Side-chain swaps in a nanobody directed at nuclear transport factor 2

The target is nuclear transport factor 2 from Schistosomatidae, with the sequence: MSNYMLYPENYHELGASFVTQYYHFMQVDRNSVDTFYHPQARMTYEGQEIVGKDKIAEKFRSLPANTIQIVTTSVDVHPCENSILILVRGQLKCDEDPILPFCEMFFLRKFGNCFLISDSMFRLSLHNF

The starting binder is a nanobody of 122 residues: QVQLVESGGGVVQAGGSLRLSCAASGSISGDSELAWYRQAPGNVRRLVAAIKYKKEKPNYEDSVRGRFTISRDNAENTVSLQMNSLKPEDTAIYYCNVITPKPFKEDGLPSWGQGTQVTVSS

Here is the predicted structure of the unmutated complex.
Amino acid sequence: MSNYMLYPENYHELGASFVTQYYHFMQVDRNSVDTFYHPQARMTYEGQEIVGKDKIAEKFRSLPANTIQIVTTSVDVHPCENSILILVRGQLKCDEDPILPFCEMFFLRKFGNCFLISDSMFRLSLHNF
Amino acid sequence: QVQLVESGGGVVQAGGSLRLSCAASGSISGDSELAWYRQAPGNVRRLVAAIKYKKEKPNYEDSVRGRFTISRDNAENTVSLQMNSLKPEDTAIYYCNVITPKPFKEDGLPSWGQGTQVTVSS
């Protein structure tokens, strides 16, 4: 019971700052974004499961976009033990393509004095009516 | 730990210029980046320009490239945004922030300041 309720007291600030930092680098230095990931991290990208920091870096390098602009519309942050769960809703624009809504989840685990992504999920929020 | 104060905003006619300044206090890592963001009425905050603490080629949002120049004064621990050829679409509250080194650490998390208002009239 008590261990389940232990969590970083400043989890809202941590989550908000992480989101700012992560999307900053996605926009200005995408090749360095892998440094946010644990070496054994798992990412699901549009249903494709990718395991390992190096393979995640490869995925980001392979994205067919020269420029990516990102804005976040909402950020939800929950503590979970000594970890942080983050849900992001936002919009992205690749090059001159149409703006696409997305959602992305991050699970940040604490390793020493650092937080690293152990798990993430990314989905375009597309609908056909 | 790191405190950021924006200044230099104001009202200017379209085609005019303004120079924004951001004074940083506290410790800033040598591999940090400094960035300007803006938030127009009814919109979300978005990145405008960024520059590494150790100067290299700056990065700009497409809509401001060629018009805005980000620069850093290490002696004054400030970052500036020179805004030329201003358009009504540039009307926003402008914020600066520091982007911490990787991996992400919880110590010294920066927070958003109050920003500085820029209003461009037609």

Residues are numbered sequentially along each chain, without an antibody numbering scheme. Every structure and every change in binding described here comes from computation, not measurement.

The site centres on a target helix running through Glu13 to Val28, which presents hydrophobic Leu14, Phe18 and Phe25 among polar Ser17, Gln21 and His24. Nearby on the target lie Thr35 and Phe36, and a strand carrying Cys114 and Phe115. The binder covers this surface mainly with CDR3, its third variable loop, joined by Glu33 from CDR1, Asn59 from CDR2 and several framework residues. Each candidate is made from the best design so far, initially the starting sequence, and is compared with it.

The first candidate combines two CDR3 swaps, isoleucine 99 to aspartate and aspartate 107 to serine. The net result is much poorer predicted binding. Originally, binder Ile99 rests against target Gln21, His24 and Phe25, while binder Asp107 forms a hydrogen bond with target Asn113. The variant cannot be placed reliably, so its contacts are unknown. A charge in a partly aromatic patch and a lost hydrogen bond are both plausible costs, but the two swaps cannot be judged separately.

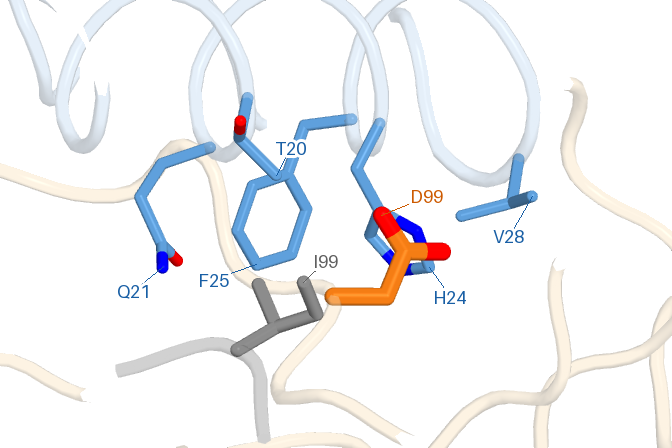
Isoleucine 99 to aspartate, overlaid on the earlier design's pose near target Gln21, His24 and Phe25, with the old side chain gray, the new one orange and target residues blue. In every panel, a dashed line is a polar contact in that particular model; the description keeps to bonds found in a majority of the models.

Relative to the best design so far, swapping glutamate 33 to glycine makes the predicted interaction far weaker. Binder Glu33 both lies against target His24 and hydrogen bonds to it. Glycine has no side chain to do either, and may also loosen CDR1, although the lack of a dependable model of this complex leaves the explanation tentative.

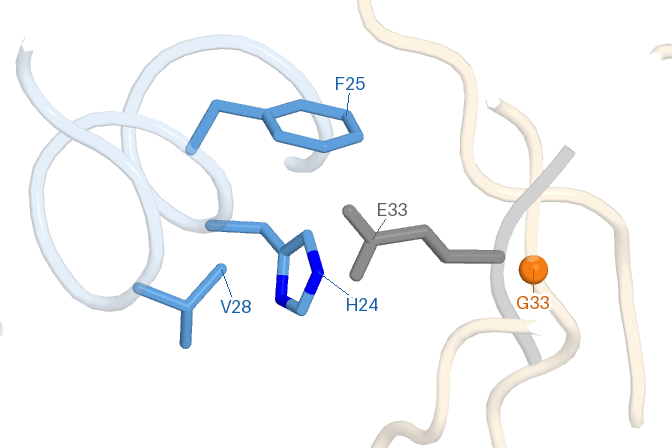
Glutamate 33 to glycine, beside target His24, Phe25 and Val28.

Changing glutamate 33 to arginine is predicted to hurt binding. Again, the position of the binder is uncertain. Arginine is longer, oppositely charged and a hydrogen bond donor, so it may be unable to engage target His24 as glutamate does.

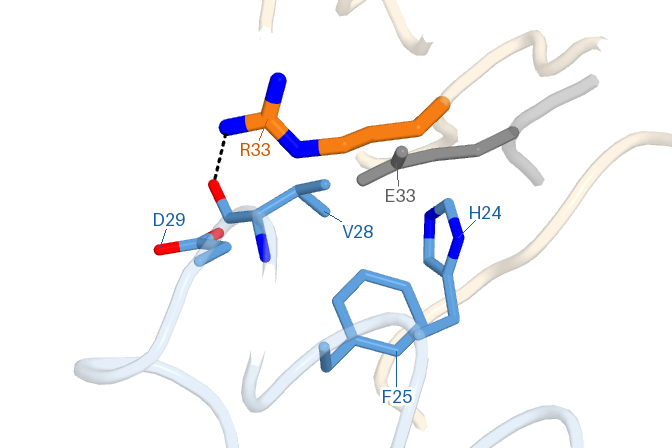
Glutamate 33 to arginine, with target His24, Phe25, Val28 and Asp29.

With threonine 100 swapped to phenylalanine in CDR3, the modelled grip is about as tight as before. Binder Thr100 hydrogen bonds to target Gln21 through both backbone and side chain, whereas the new ring only grazes target Gln21 and Phe25. The contacts do not explain why losing these bonds costs so little. Since it brings no gain, the swap is not kept.

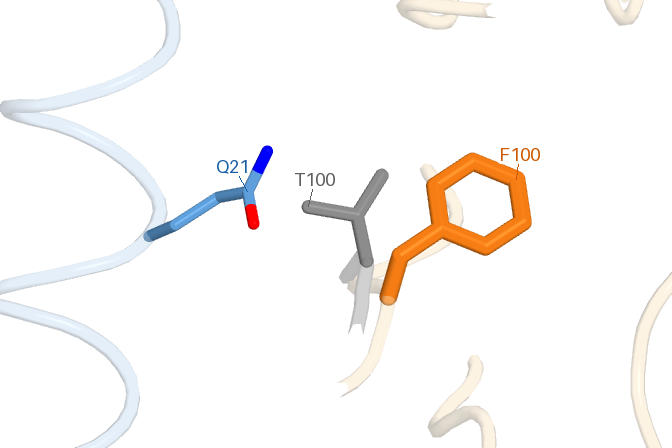
Threonine 100 to phenylalanine, next to target Gln21.

Swapping glutamate 33 to isoleucine yields a binder expected to hold the target about as firmly as the best design so far. Binder Ile33 gives up the hydrogen bond but touches target Phe25 and Val28 as well as His24. Binder Ala50, Lys52 and Asn59 also gain contacts along target Gln27 to Asp29, while binder Val44 leaves target Thr73. The broader contact may offset the lost bond, and the starting design stays in place.

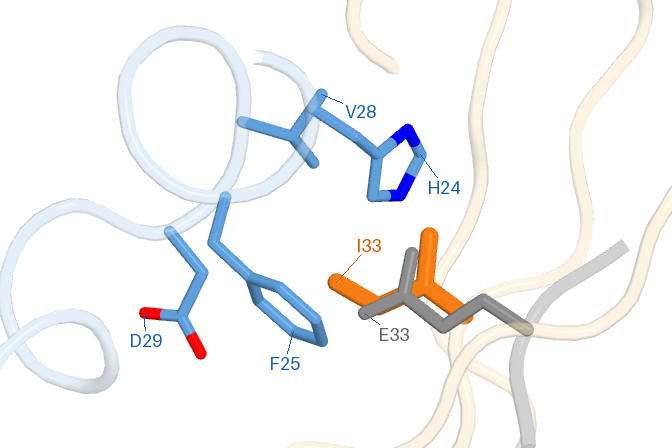
Glutamate 33 to isoleucine, near target His24, Phe25, Val28 and Asp29.

For lysine 102 to glycine, in CDR3, the outcome is greatly improved predicted binding. Binder Lys102 lies across target Phe25, Ser32, Thr35 and Phe36, and glycine exchanges all of this for a backbone hydrogen bond to target Thr35. Elsewhere, binder Glu33 gains contact with target Phe25 and Val28 but loses its bond to His24, and binder Val44 parts from target Thr73. The lysine may have been holding the loop away from the surface, or glycine may permit a more suitable backbone turn. A side chain that touches the target is thus not necessarily helping. Gly102 is carried forward.

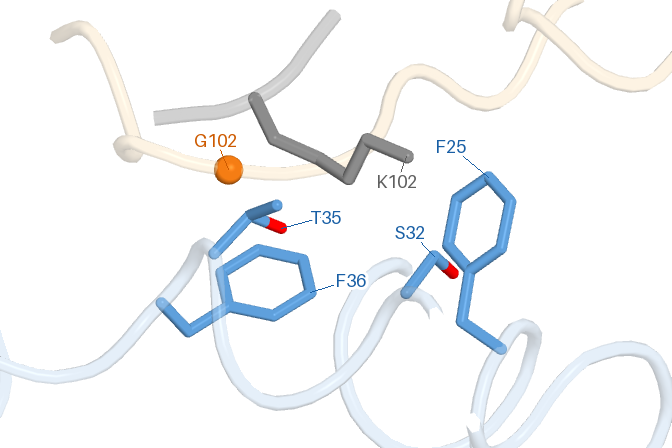
Lysine 102 to glycine, with target Phe25, Ser32, Thr35 and Phe36.

Against this new background, glutamate 33 to leucine makes the computed interaction much weaker. Binder Leu33 still meets target Phe25 and Val28 but no longer His24, and a new contact between binder Pro103 and target Leu116 does not compensate. Isoleucine, which was tolerated in the earlier background, retained contact with target His24. This suggests that reaching the histidine matters more than hydrophobicity alone.

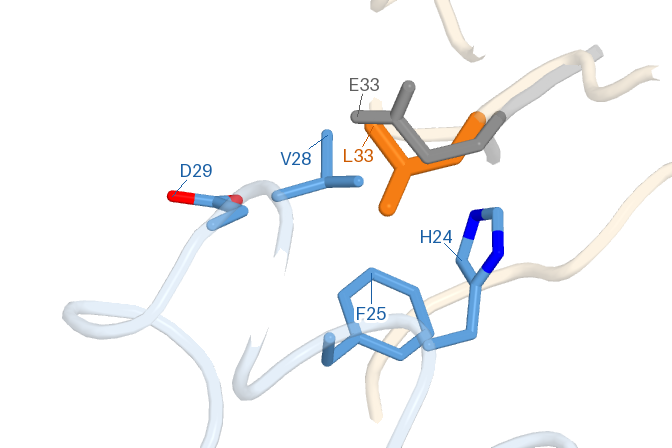
Glutamate 33 to leucine, beside target His24, Phe25, Val28 and Asp29.

The proline 101 to tryptophan swap in CDR3 is predicted to hurt binding severely. Binder Pro101 sits against target Phe25, and tryptophan extends that contact to target Asp29 and Ser32. Binder Glu33 meanwhile regains its bond to target His24 and loses touch with Val28. The bulky ring may crowd the area vacated by the lysine, although the contacts alone show no clear cause.

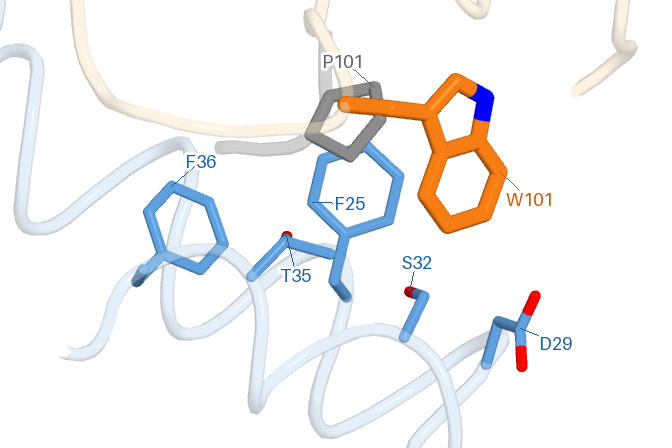
Proline 101 to tryptophan, near target Phe25, Asp29 and Ser32.

When proline 103, in the same loop, is swapped to lysine, the predicted grip is far looser than before. The lysine preserves the contact with target Cys114 and adds Leu116, while binder Glu33 again trades target Val28 for a bond to His24. Proline may be needed to shape the loop where it meets the target strand, and a flexible, charged side chain probably suits these nonpolar neighbours poorly.

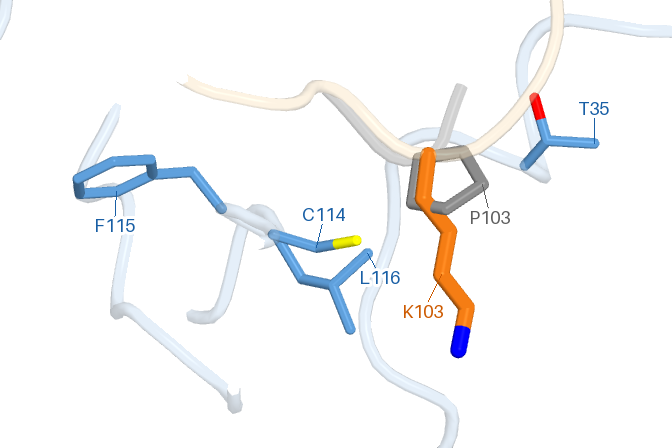
Proline 103 to lysine, with target Cys114, Phe115 and Leu116.

Swapping glycine 102 to serine gives a binder predicted to hold the target much less firmly. Binder Ser102 touches target Thr35 and Phe36, but the backbone hydrogen bond to Thr35 disappears, as does the contact of binder Glu33 with target Val28. Even a small side chain appears to interfere with the close approach or backbone shape that glycine allows.

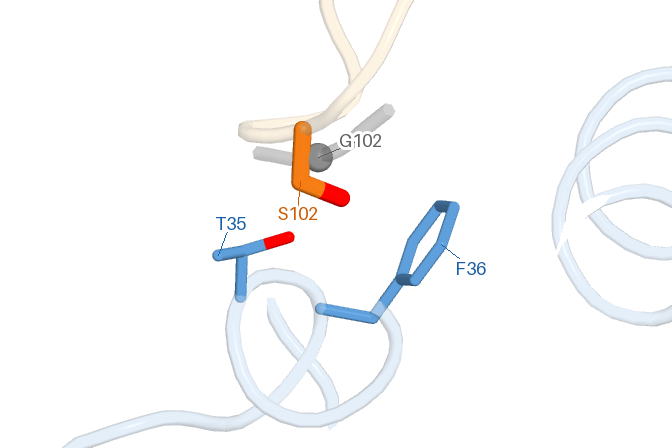
Glycine 102 to serine, next to target Thr35 and Phe36.

The verdict on phenylalanine 104 to leucine, also in CDR3, is improved predicted binding. Binder Leu104 stays among target Leu14, Ser17, Phe18 and Phe115 and keeps the main-chain hydrogen bond with Phe115, giving up the ring's contacts with target Gln21 and Phe36. Around it, binder Pro103 reaches target Leu116, and binder Glu106 forms a main-chain bond with target Asn113. Binder Glu33 recovers its bond to target His24 while losing Val28. A smaller hydrophobic side chain may fill the pocket adequately and let the loop settle along the strand. Leu104 joins Gly102 in the best design so far.

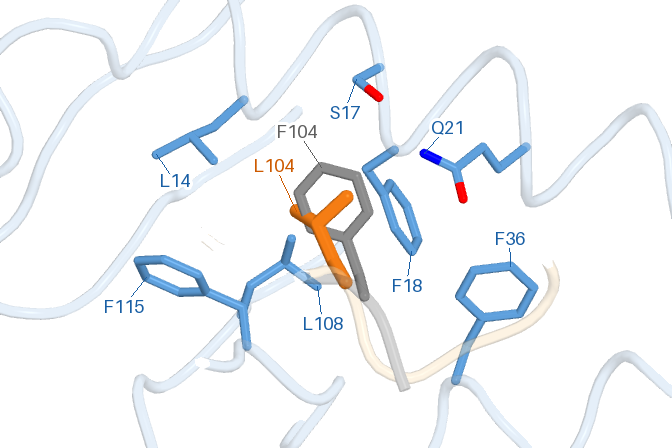
Phenylalanine 104 to leucine, among target Leu14, Ser17, Phe18 and Phe115.

The next candidate pairs threonine 100 to proline with proline 110 to alanine, both in CDR3. Relative to the best design so far, they make the predicted interaction stronger. Where Thr100 offered a hydrogen bond, binder Pro100 both rests on target Gln21 and bonds to it through the backbone, and binder Pro101 gains a backbone bond there too. Binder Pro110 scarcely reached target Ser17, whereas Ala110 makes a backbone bond to it and touches target Thr20. In exchange, binder Gly102 loses its bond to target Thr35, and binder Leu109 leaves target Leu14. Adding a proline restricts the backbone and removing one frees an amide, so either swap could improve the fit to the helix. Both are carried forward, with their separate contributions unknown.

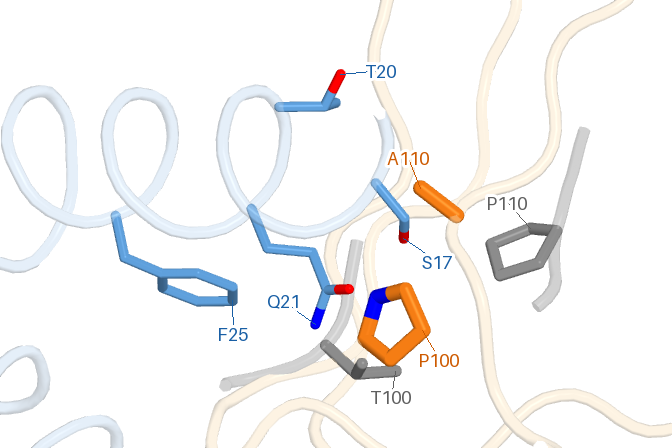
Threonine 100 to proline and proline 110 to alanine, with target Ser17, Thr20, Gln21 and Phe25.

Together, glycine 102 to alanine and leucine 109 to glutamate are predicted to hurt binding. Binder Ala102 presses on target Thr35 and Phe36, which glycine now only brushes. Binder Glu109 gains a hydrogen bond to target Asn10, loses the leucine's contact with Ser17 and remains beside Glu13, whose like charge may repel it. Binder Pro100, Pro101 and Leu104 each lose some contact with the target helix. Either swap could be responsible.

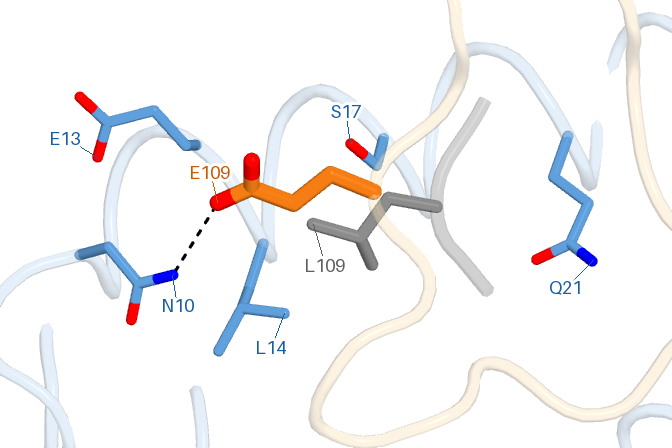
Leucine 109 to glutamate, near target Asn10, Glu13 and Ser17.

With lysine 105 swapped to arginine, the computed grip is essentially unchanged. Both CDR3 side chains are long and positively charged, and both lie against target Cys114, so the target probably sees little difference. Lysine is retained.

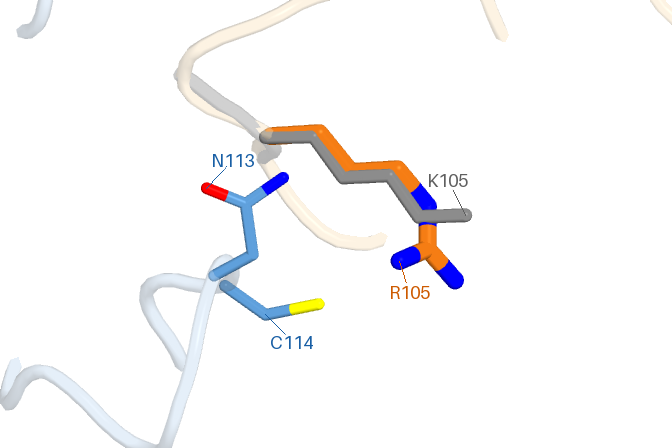
Lysine 105 to arginine, beside target Asn113 and Cys114.

Swapping glycine 102 to valine produces a binder expected to grip less firmly than the best design so far. Binder Val102 meets target Phe25, Thr35 and Phe36, and binder Ala110 gains contact with target Ser17. However, binder Pro101 and Leu104 lose touch with target Phe25 and Ser17, respectively. A side chain at position 102 again seems to make its own contacts at the expense of the loop's overall fit.

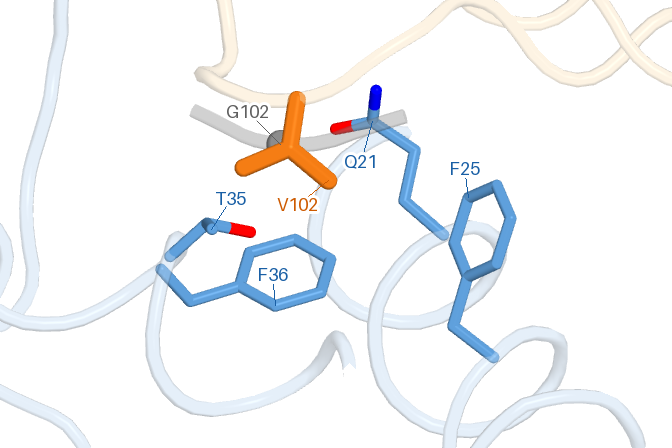
Glycine 102 to valine, with target Gln21, Phe25, Thr35 and Phe36.

For proline 101 to glutamate, the result is about the same predicted binding. Binder Glu101 stays against target Phe25, although it loses the backbone bond to Gln21 and brings its charge near target Asp29. This tolerance suggests that the earlier tryptophan suffered from its bulk more than from the loss of proline, though the backgrounds differ. Pro101 remains.

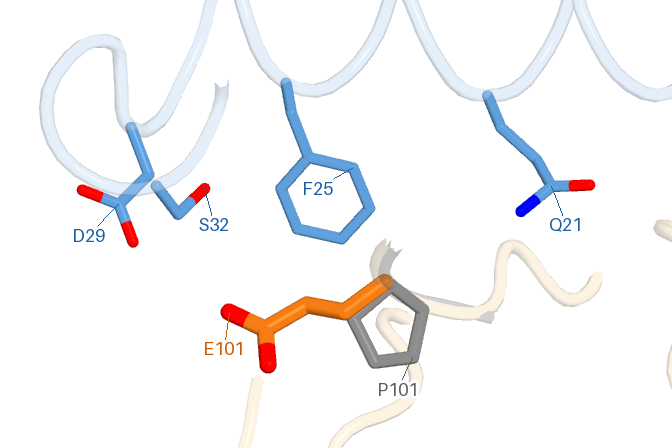
Proline 101 to glutamate, near target Gln21, Phe25 and Asp29.

Compared with the best design so far, leucine 104 to histidine combined with leucine 109 to asparagine weakens the modelled interaction. Binder His104 keeps most of the pocket contacts and adds hydrogen bonds to target Gln21 and the backbone of target Leu14. Binder Asn109 retains target Ser17 but loses Glu13. Binder Pro100 and Pro101 also lose contacts with the helix, and binder Ala110 its bond to target Ser17. The new bonds may not repay the cost of burying a polar ring, but the effect cannot be assigned to either swap alone.

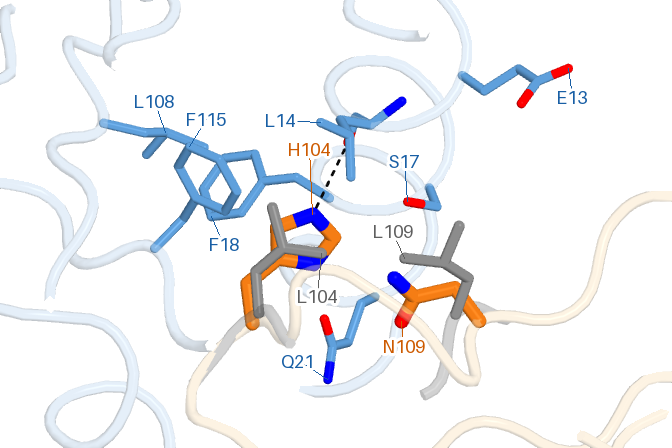
Leucine 104 to histidine and leucine 109 to asparagine, with target Glu13, Leu14, Ser17, Phe18, Gln21 and Phe115.

The glutamate 33 to aspartate swap is predicted to be roughly neutral. The shorter acid keeps the hydrogen bond to target His24 and the contacts with His24 and Phe25, but falls short of Val28, while binder Pro101 loses its backbone bond to target Gln21. As with isoleucine, preserving contact with the histidine may explain the tolerance. The swap is not adopted.

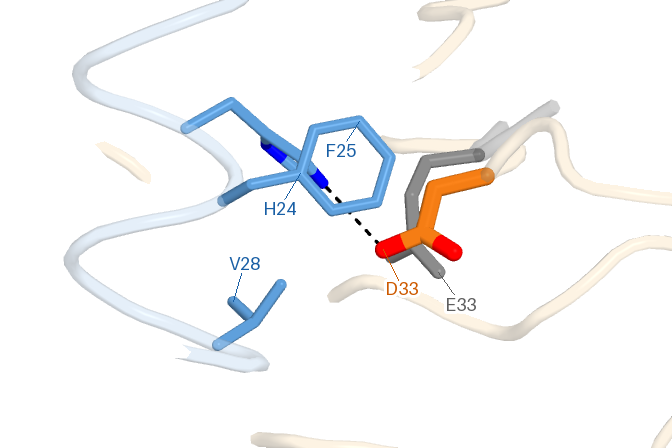
Glutamate 33 to aspartate, beside target His24, Phe25 and Val28.

The best design overall carries threonine 100 to proline, lysine 102 to glycine, phenylalanine 104 to leucine and proline 110 to alanine. It is predicted to bind far better than the starting nanobody, and its interface is modelled with confidence. Its sequence is: QVQLVESGGGVVQAGGSLRLSCAASGSISGDSELAWYRQAPGNVRRLVAAIKYKKEKPNYEDSVRGRFTISRDNAENTVSLQMNSLKPEDTAIYYCNVIPPGPLKEDGLASWGQGTQVTVSS

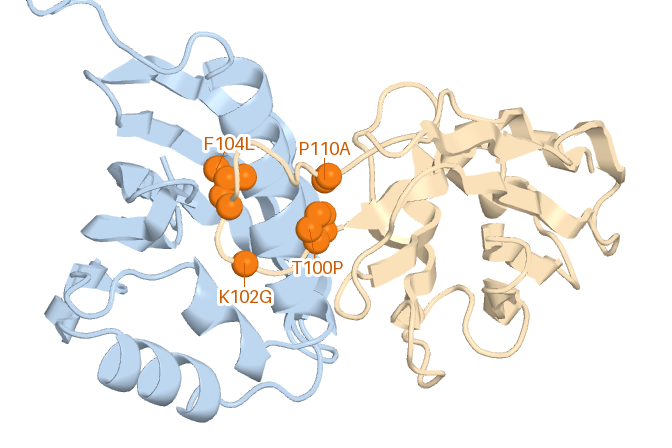
The whole final complex, with the target pale blue, the binder pale orange and the side chains that differ from the start shown as orange spheres.

Taken together, the predictions favor a CDR3 whose backbone lies close against both the target's helix and its strand. Binder position 104 anchors it among target Leu14, Phe18 and Phe115, with leucine preferred to phenylalanine. Glycine is favored at 102 and proline at 103, and the pairing of Pro100 with Ala110 supports backbone bonds to target Gln21 and Ser17. The favored design also retains hydrophobic Ile99 and Leu109 on the helix and Asp107 at target Asn113, all altered only in paired swaps, along with an untested salt bridge from binder Glu106 to target Lys110. In CDR1, position 33 appears to need a side chain that reaches target His24, as glutamate, aspartate and isoleucine do.

The predictions disfavor glycine, arginine or leucine at binder position 33, tryptophan at 101, every side chain tried at 102, and lysine at 103. With less certainty, they also discourage polar or charged replacements at 99, 104 and 109. On this surface, they tend to reward side chains that let the whole loop fit over those that merely touch more of the target.